Student: How does an antibody grip a site made largely of loops, where exposed backbone lies among greasy side chains and scattered charges? The target is a flavin reductase from an unclassified Micromonospora, possibly just one domain of it.

Target sequence: MEPHRPLKPLWVCAGCGDPWPCAVARLLLRARHETDRVRLYVLLTAVFAQAARDLYTLNPYDTPRPHALFARFVDWSDPRFR

Starting antibody Fv: VH: QVQLQQSDAELVKPGASVKISCKASGYNFTDDAIHWAKQKPEQGLEWIGYINPVNGKTKYNEKFKGKATLTADKSSSTAYMQLNSLTSEDSAVYFCKRSVVDHWGQGTTLTVSS VL: DIQMTQSPASLSVSVGETVTITCRASENIYSHLAWYQQKQGKSPQLLVYAASILADGVPSRFSGSGSGTQYSLKINSLQSEDFGSYYCQHFFNRPFTFGGGTRLEIK

Predicted structure:
């Protein structure tokens, strides 16, 4: 079982209940992609797309702005900042 | 098999402190948060907080700040909740719980009586 | 804090009947809701999460529905093992509060 995995379709951390990726999930993802941070960034953009779809399906009238979701799911992994 | 084994029931006097344990087995203890909940017949269930054993970071329901202190010991795979300055309002069953949607401990009954 | 108002507080019904239990959140919880069953003297067990997704091993006679601030758990064709207490809990933001519970008893 993946530690601190997303609880889909809510995208909270299954472990702690905080918004995924939680602080622990971010650490684990960076460690797993230590040698290829661009691949992590690309992976998270795909994850962002799935999360946006799930959150819209659950709450079609109150979905967070795309820019806010992108910041949550992707911006923290920006490969320009080693 | 995932299991959360809690310490035995406690009978204590007002003003005392207790420390309830929650020993995890069947998974890597640092992989998930441990949540705690209080159950009273009149008030039902209340979420107390969680601890991330990997780094010791905690989050509390504001209602329980100052009352409850959550700790974890990675070497023994055991989470702890200390309750201070006990009153009769603290008499309840306390549960530990792995993650949001997963395994609960069996519960620990605390009775505060003079 | 988001408060969960659960109704009814208790319900007396017969085997084979259909039951609906409701939870109302004080603000939108965006389907971040779980339902639990608790038998006397036991720990709670997950039935439903994300408002409508059944947990593994839960019989199909259980179903969850709702959105926004209003959610329901429905139990079709009650079995003798379904009697006990039921709780909702939200996990939209901390604290993750529970409803007051519903005690389901044999008529």
């Amino acid at each position: 079982m993946e530690p601190h995995r997303p609880l889909k379709p809510l995208w909270v951390c299954a472990g702690c209940g905080d918004p995924w990726p939680c602080a622990v999930a971010r650490l684990l993802l960076r460690a797993r992609h230590e040698t290829d941070r661009v691949r992590l960034y690309v992976l998270l953009t795909a994850v962002f797309a799935q999360a946006a779809r799930d959150l819209y399906t659950l709450n079609p009238y109150d979905t967070p702005r795309p820019h806010a979701l992108f910041a949550r799911f992707v911006d923290w992994s920006d490969p320009r900042f080693r | 098999q995932v299991q959360l084994q809690q310490s035995d029931a406690e009978l204590v006097k007002p003003g005392a402190s207790v420390k309830i344990s929650c020993k995890a087995s069947g998974y890597n203890f640092t992989d998930d948060a441990i949540h705690w909940a209080k159950q009273k017949p009149e008030q039902g269930l209340e979420w107390i907080g969680y601890i991330n054993p990997v780094n010791g970071k905690t989050k509390y329901n504001e209602k329980f700040k100052g009352k409850a202190t959550l700790t974890a010991d990675k070497s023994s795979s055991t989470a702890y909740m200390q309750l201070n300055s006990l009153t009769s309002e603290d008499s309840a069953v306390y549960f530990c719980k792995r993650s949001v949607v997963d395994h609960w401990g069996q519960g620990t009954t605390l009775t505060v009586s003079s | 804090d988001i408060q969960m108002t659960q109704s009814p507080a208790s319900l007396s019904v017969s085997v084979g009947e259909t039951v609906t239990i409701t939870c109302r959140a004080s603000e939108n919880i965006y389907s971040h809701l779980a339902w639990y069953q608790q038998k006397q003297g036991k720990s709670p067990q997950l039935l439903v999460y994300a408002a409508s997704i059944l947990a593994d091993g839960v019989p199909s006679r259980f179903s969850g529905s709702g959105s926004g601030t209003q959610y329901s758990l429905k139990i079709n064709s009650l079995q003798s093992e379904d009697f006990g207490s039921y709780y909702c809990q939200h996990f939209f933001n901390r604290p993750f509060t529970f409803g007051g519970g519903t005690r389901l008893e044999i008529k």

Tutor: Backbone needs hydrogen-bond partners, greasy groups need cover, and charges need water or an opposite charge. The structures and binding outcomes here are all predictions, with no measured affinity behind them. Numbering runs sequentially along each chain, not by an antibody scheme.

Student: The first design has heavy Thr30Ser, heavy Ser99Asp and light Ser31Arg. How does it fare?

Tutor: Predicted binding is greatly reduced, and no reliable pose emerges. Heavy Ser99 in CDR-H3 originally hydrogen-bonds to the backbone of target Ala14 and rests on Gly15, whereas the other two positions contribute little contact. Burying a carboxylate against that backbone may be costly, but the substitutions cannot be separated.

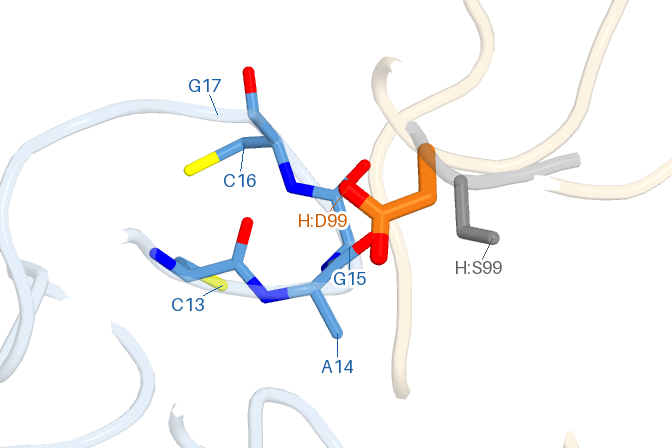
Heavy Ser99Asp beside target Ala14 and Gly15, with the old side chain gray, the new one orange and target residues blue. Here and below, any dashes link polar atoms that lie close in one sampled model; the text follows the consensus of the predictions, so the two can differ.

Student: What about heavy Asp31Phe and Val54Pro with light Ser31Asp and Phe96Tyr?

Tutor: Predicted binding is weaker, with no dependable pose. In the starting design, heavy Asp31 lies against target Pro3, heavy Val54 against Val24, and light Phe96 against Gly17. Any of these contacts might be disturbed, and proline also constrains the CDR-H2 backbone.

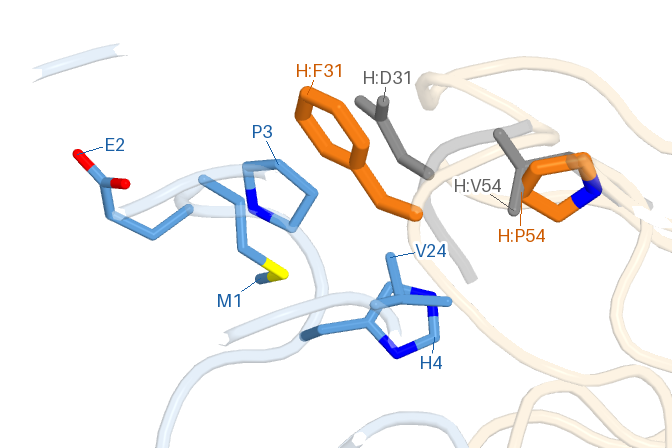
Heavy Asp31Phe and Val54Pro with target Pro3 and Val24.

Student: And light Ser31Thr alone?

Tutor: This is expected to be a weaker binder. The CDR-L1 serine only grazes target Leu10 and Asn59, and threonine yields no trustworthy pose. Such light contact does not explain the loss; perhaps the extra methyl crowds the loop.

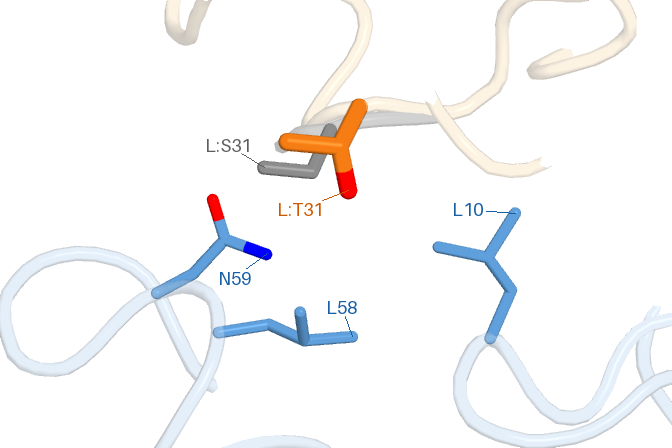
Light Ser31Thr with target Leu10, Leu58 and Asn59.

Student: What happens with heavy Val100Ile plus light Tyr30Phe, Tyr49Asn and Phe96Ile?

Tutor: Predicted binding is much weaker, and the pose is uncertain. Heavy Val100 pairs backbone to backbone with target Ala14, while light Tyr30 meets Asn59 and Asp62. Light Tyr49 and Phe96 cover target Leu7 and Gly17, so removing both rings could strip away useful packing.

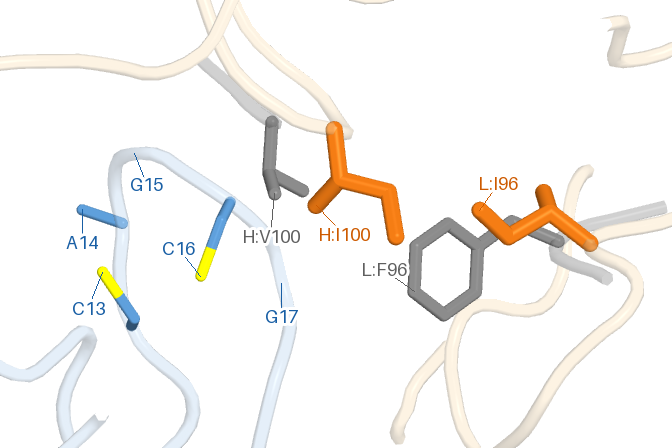
Heavy Val100Ile and light Phe96Ile with target residues Cys13 through Gly17.

Student: How about heavy Thr30Ile and Asn55Lys with light Phe96Leu?

Tutor: Predicted binding drops sharply, leaving no credible pose. Heavy Thr30 has no lasting contact, and heavy Asn55 just brushes target Val24. Light Phe96 in CDR-L3 is therefore a suspect, since a flat ring may fit target Gly17 better than a branched chain. The starting design remains the running best.

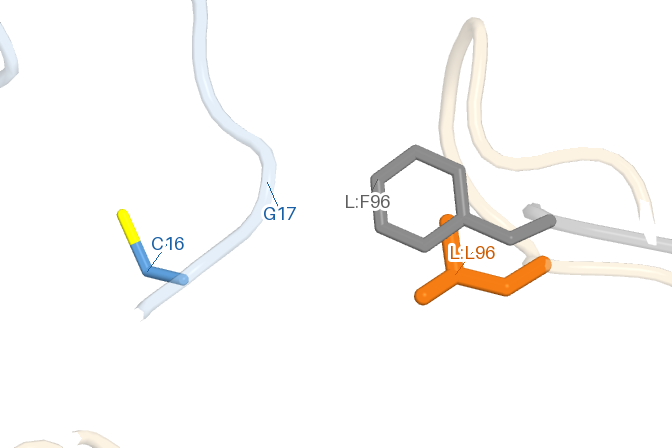
Light Phe96Leu beside target Cys16 and Gly17.

Student: What do heavy Val54Leu, heavy Val100Ile and light Tyr30Gln give?

Tutor: Predicted binding is greatly improved, and all three carry forward as the running best. Heavy Ile100 keeps the backbone hydrogen bond to target Ala14 and extends its packing to Cys16 and Gly17. Heavy Leu54 exchanges packing on target Val24 for glancing contact with Val24 and Leu28, and light Gln30 stays against target Asn59. Isoleucine's added carbon plausibly fills space along the loop, though it also appears in an earlier losing combination and cannot take sole credit.

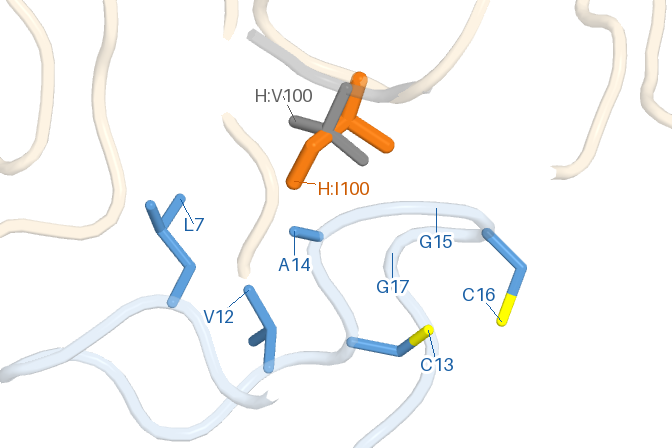
Heavy Val100Ile with target Ala14, Cys16 and Gly17.

Student: On that background, what about heavy Ser99Glu with light His32Pro and Phe96His?

Tutor: It is expected to be a much weaker binder, with no settled pose. The replaced residues touch target Ala14 and Gly15, Leu10, and Gly17, respectively. An acid again sits by the target backbone, and proline could distort CDR-L1 while uncovering target Leu10.

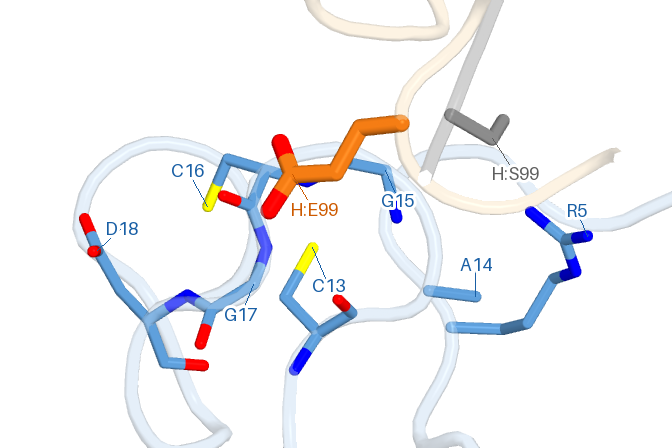
Heavy Ser99Glu with target Arg5, Ala14 and Gly15.

Student: And heavy Asp31Tyr with light Ala50Val, Arg94Asn and Phe96Arg?

Tutor: Predicted binding is far weaker, despite new contacts. Heavy Tyr31 keeps target Pro3 and adds Met1 and a backbone bond to His4. Light Val50 spreads from target Leu10 to Pro9 and Leu58. Light Asn94 gives up the salt bridge to target Asp18, but light Arg96 and heavy Lys59 form their own, and Arg96 also bonds to the Cys16 backbone. The contacts leave the loss unexplained, although partly burying arginine could be expensive.

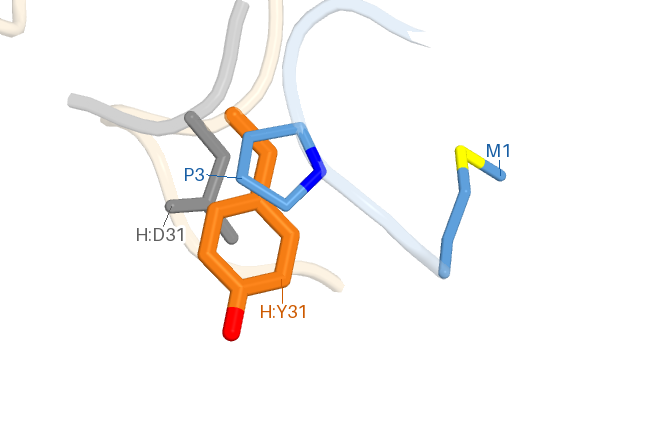
Heavy Asp31Tyr with target Met1 and Pro3.

Student: What comes of heavy Tyr50Trp and Val101Ile with light Gln30Ala and His32Met?

Tutor: Predicted binding is strongly reduced, without a reliable pose. Heavy Tyr50 in CDR-H2 lies on target Cys16 and hydrogen-bonds to Asp18; tryptophan is bulkier and lacks its hydroxyl. Contacts with target Leu7, Asn59 and Leu10 are also at stake, so the blame is uncertain.

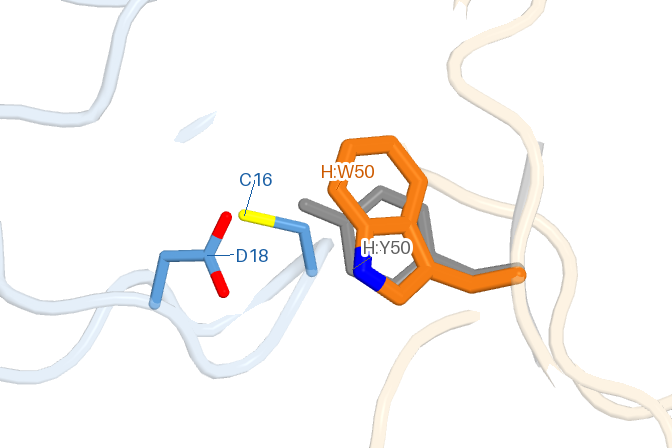
Heavy Tyr50Trp with target Cys16 and Asp18.

Student: What does light Phe96His do by itself?

Tutor: Predicted binding is stronger, making this the running best. Phenylalanine presses on target Gly17, whereas histidine only skims Cys16 and Gly17. Light Phe91 gains packing on target Leu7, and heavy Tyr50 loses its packing on Asp18. A smaller, polar ring may suit this exposed backbone, though the contacts do not clearly account for the gain. The earlier loss involving this histidine probably comes from its companions.

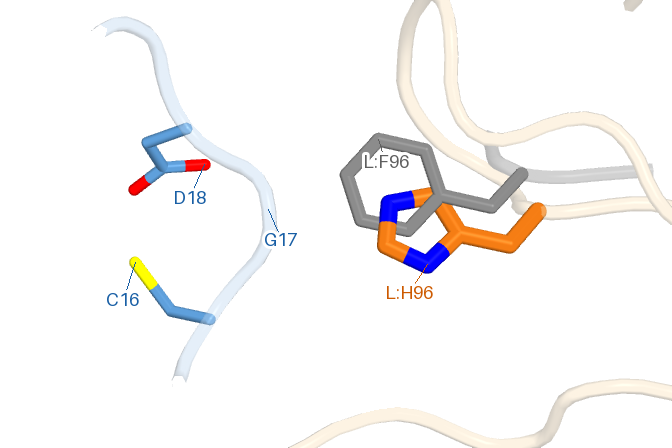
Light Phe96His with target Cys16, Gly17 and Asp18.

Student: How do heavy Tyr50Gly, heavy Ile100Trp and light Ser31Asp compare?

Tutor: Predicted binding falls steeply, and no pose is convincing. Glycine removes the side chain meeting target Cys16 and Asp18. Tryptophan may be too large where heavy Ile100 nestles along target Ala14 to Gly17, and aspartate puts charge where light Ser31 now touches Leu58.

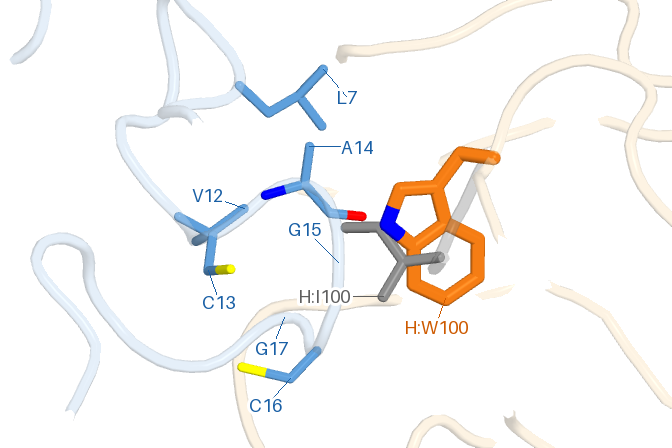
Heavy Ile100Trp with target Leu7 and residues Val12 through Gly17.

Student: And heavy Ser99Asn alone?

Tutor: Predicted binding is essentially unchanged, so serine stays. Asparagine keeps the contact with target Gly15 and adds Ala14. The position evidently has room for a neutral amide, which suggests that charge, more than size, could be the trouble with aspartate.

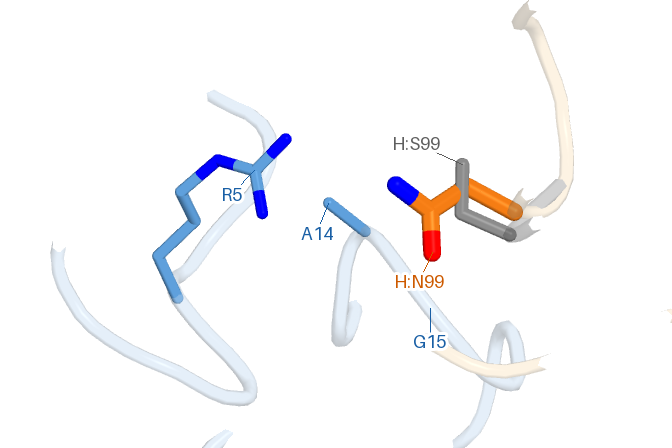
Heavy Ser99Asn with target Arg5, Ala14 and Gly15.

Student: What about heavy Asn55Asp with light Gln30Tyr, Ser31Gly and His32Pro?

Tutor: This is expected to be a far weaker binder, and it docks differently. These CDR-L1 residues leave target Asn59, Asp62, Leu58 and Leu10 for Val24, Leu27 and Leu28, while heavy position 55 shifts from Val24 to Leu10. Glycine beside proline may reshape the loop enough to lose its original footing.

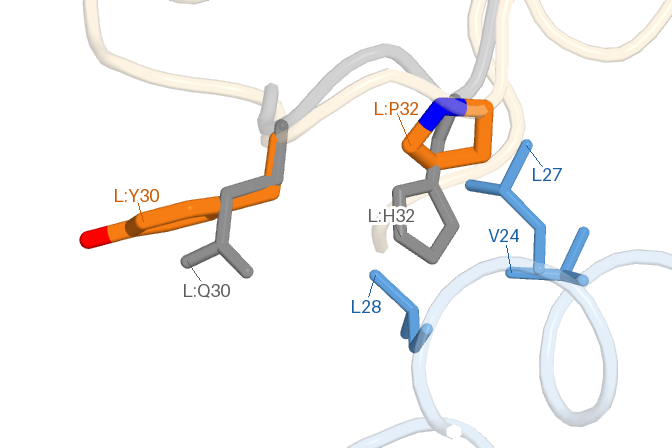
Light Gln30Tyr and His32Pro with target Val24, Leu27 and Leu28.

Student: How does light Ile53Leu fare?

Tutor: Predicted binding stays about the same, and the substitution is not kept. In CDR-L2, isoleucine rests on target Pro9, while leucine lightly touches Lys8 and Pro9. A salt bridge between heavy Asp32 and target Arg5 also disappears. Either hydrophobic shape seems acceptable here.

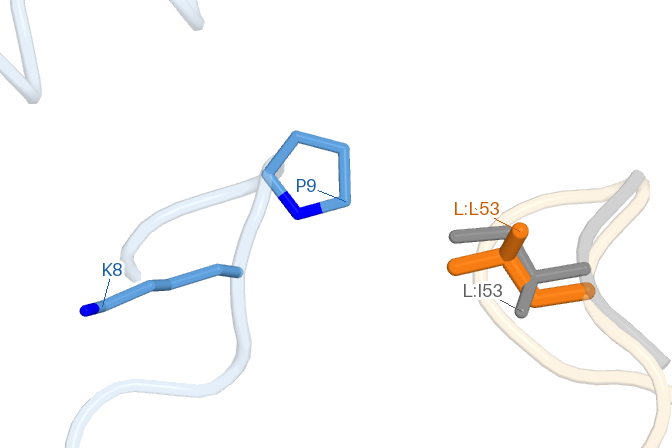
Light Ile53Leu with target Lys8 and Pro9.

Student: And heavy Asp31Glu, Tyr50Leu and Ser99Val with light Ser31Thr?

Tutor: Predicted binding is much reduced, with no dependable pose. Heavy Asp31 meets target Pro3 and His4 in the running best. Leucine cannot reproduce heavy Tyr50's hydrogen bond to target Asp18, valine may crowd Gly15, and the threonine, replacing a serine against Leu58, is already unfavorable alone.

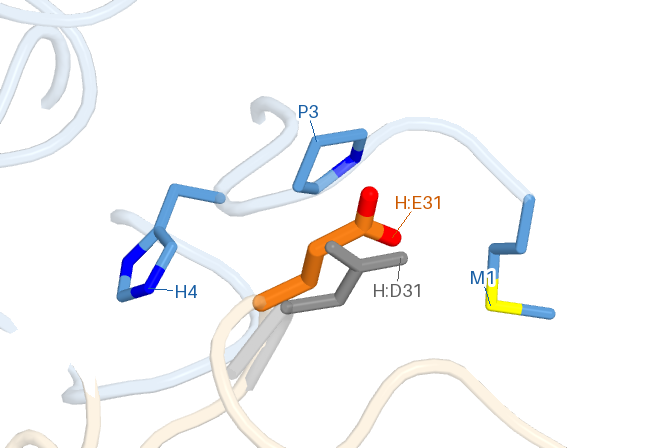
Heavy Asp31Glu with target Met1, Pro3 and His4.

Student: What does heavy Val101Ile do on its own?

Tutor: Predicted binding is effectively unchanged, so valine remains. Isoleucine turns a faint touch on target Leu7 into proper packing, but closer contact need not bring a net gain.

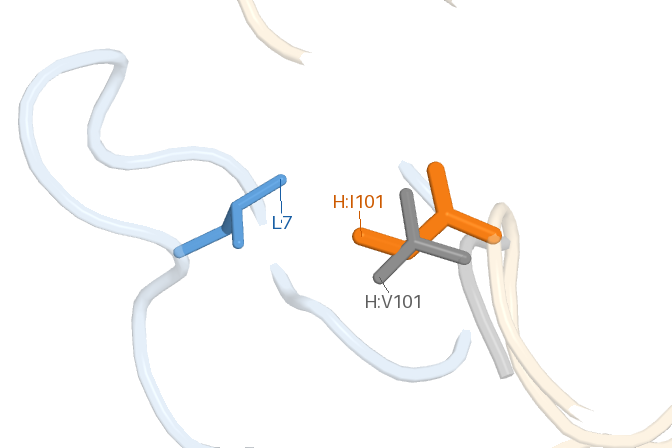
Heavy Val101Ile beside target Leu7.

Student: What about heavy Asp31Asn, Pro53Ala and Ser99Asn with light Ile53Leu?

Tutor: Predicted binding is improved, and this becomes the running best. Heavy Asn31 in CDR-H1 retains target Pro3 and His4 and adds a hydrogen bond to the Met1 backbone. Heavy position 53 stays clear of the target, heavy Asn99 adds Ala14, and light Leu53 keeps Pro9. Meanwhile heavy Ala33 and His35 lose packing on target Cys16, and heavy Tyr50 loses its bond to Asp18.

Ser99Asn and Ile53Leu each make little difference alone, which points toward Asp31Asn, Pro53Ala or the combination. An amide can donate a hydrogen bond to backbone as a carboxylate cannot, while alanine might relax CDR-H2.

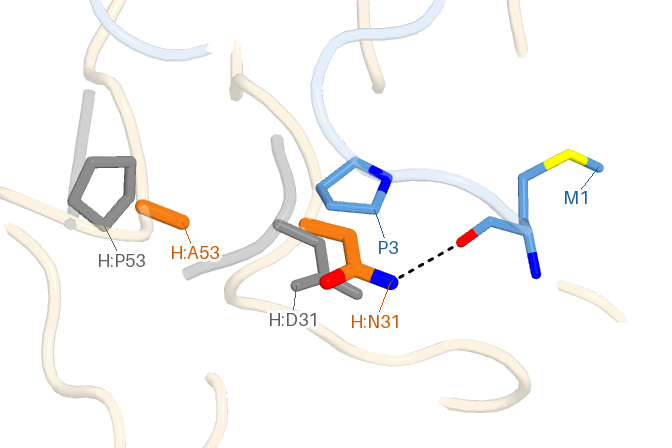
Heavy Asp31Asn and Pro53Ala with target Met1 and Pro3.

Student: Which design is best overall?

Tutor: That one, with predicted binding far stronger than at the start and a confidently modelled interface. It carries heavy Asp31Asn, Pro53Ala, Val54Leu, Ser99Asn and Val100Ile, and light Tyr30Gln, Ile53Leu and Phe96His.

Final sequence: VH: QVQLQQSDAELVKPGASVKISCKASGYNFTNDAIHWAKQKPEQGLEWIGYINALNGKTKYNEKFKGKATLTADKSSSTAYMQLNSLTSEDSAVYFCKRNIVDHWGQGTTLTVSS VL: DIQMTQSPASLSVSVGETVTITCRASENIQSHLAWYQQKQGKSPQLLVYAASLLADGVPSRFSGSGSGTQYSLKINSLQSEDFGSYYCQHFFNRPHTFGGGTRLEIK

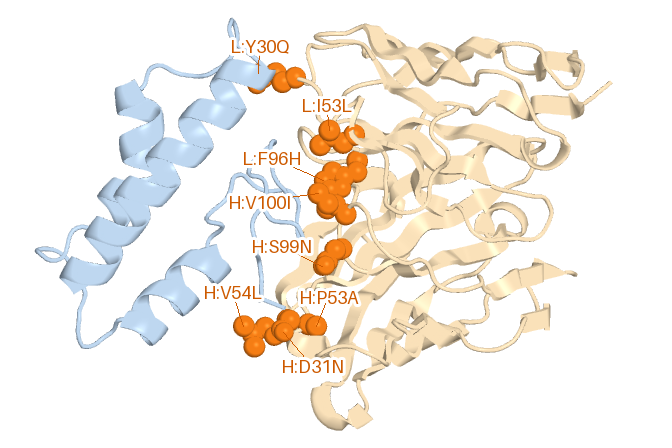
The whole final complex, with the target pale blue, the binder pale orange and side chains that differ from the start as orange spheres.

Student: So what does this target want from a binder?

Tutor: The predictions favor a close, uncharged fit along target Ala14 to Gly17: isoleucine at heavy 100, serine or asparagine at heavy 99, histidine at heavy 35 bonding to the backbone, tyrosine at heavy 50, and histidine over phenylalanine at light 96.

Target Leu7, Pro9, Leu10 and Val12 are covered by heavy Val101 and light His32, Tyr49, Ala50, Leu53 and Phe91, all rings or nonpolar side chains. Amides serve the edges, with heavy Asn31 at the target's N-terminus and light Asn28 and Gln30 near Asn59 and Asp62. Opposite charges pair light Arg94 with target Asp18, and heavy Asp32 and Asp102 with target Arg5.

The predictions disfavor even threonine in place of light Ser31. Less certainly, since these substitutions come in groups, they argue against acids at heavy 99, tryptophan at heavy 100, proline at light 32, and replacing heavy Tyr50 or light Arg94.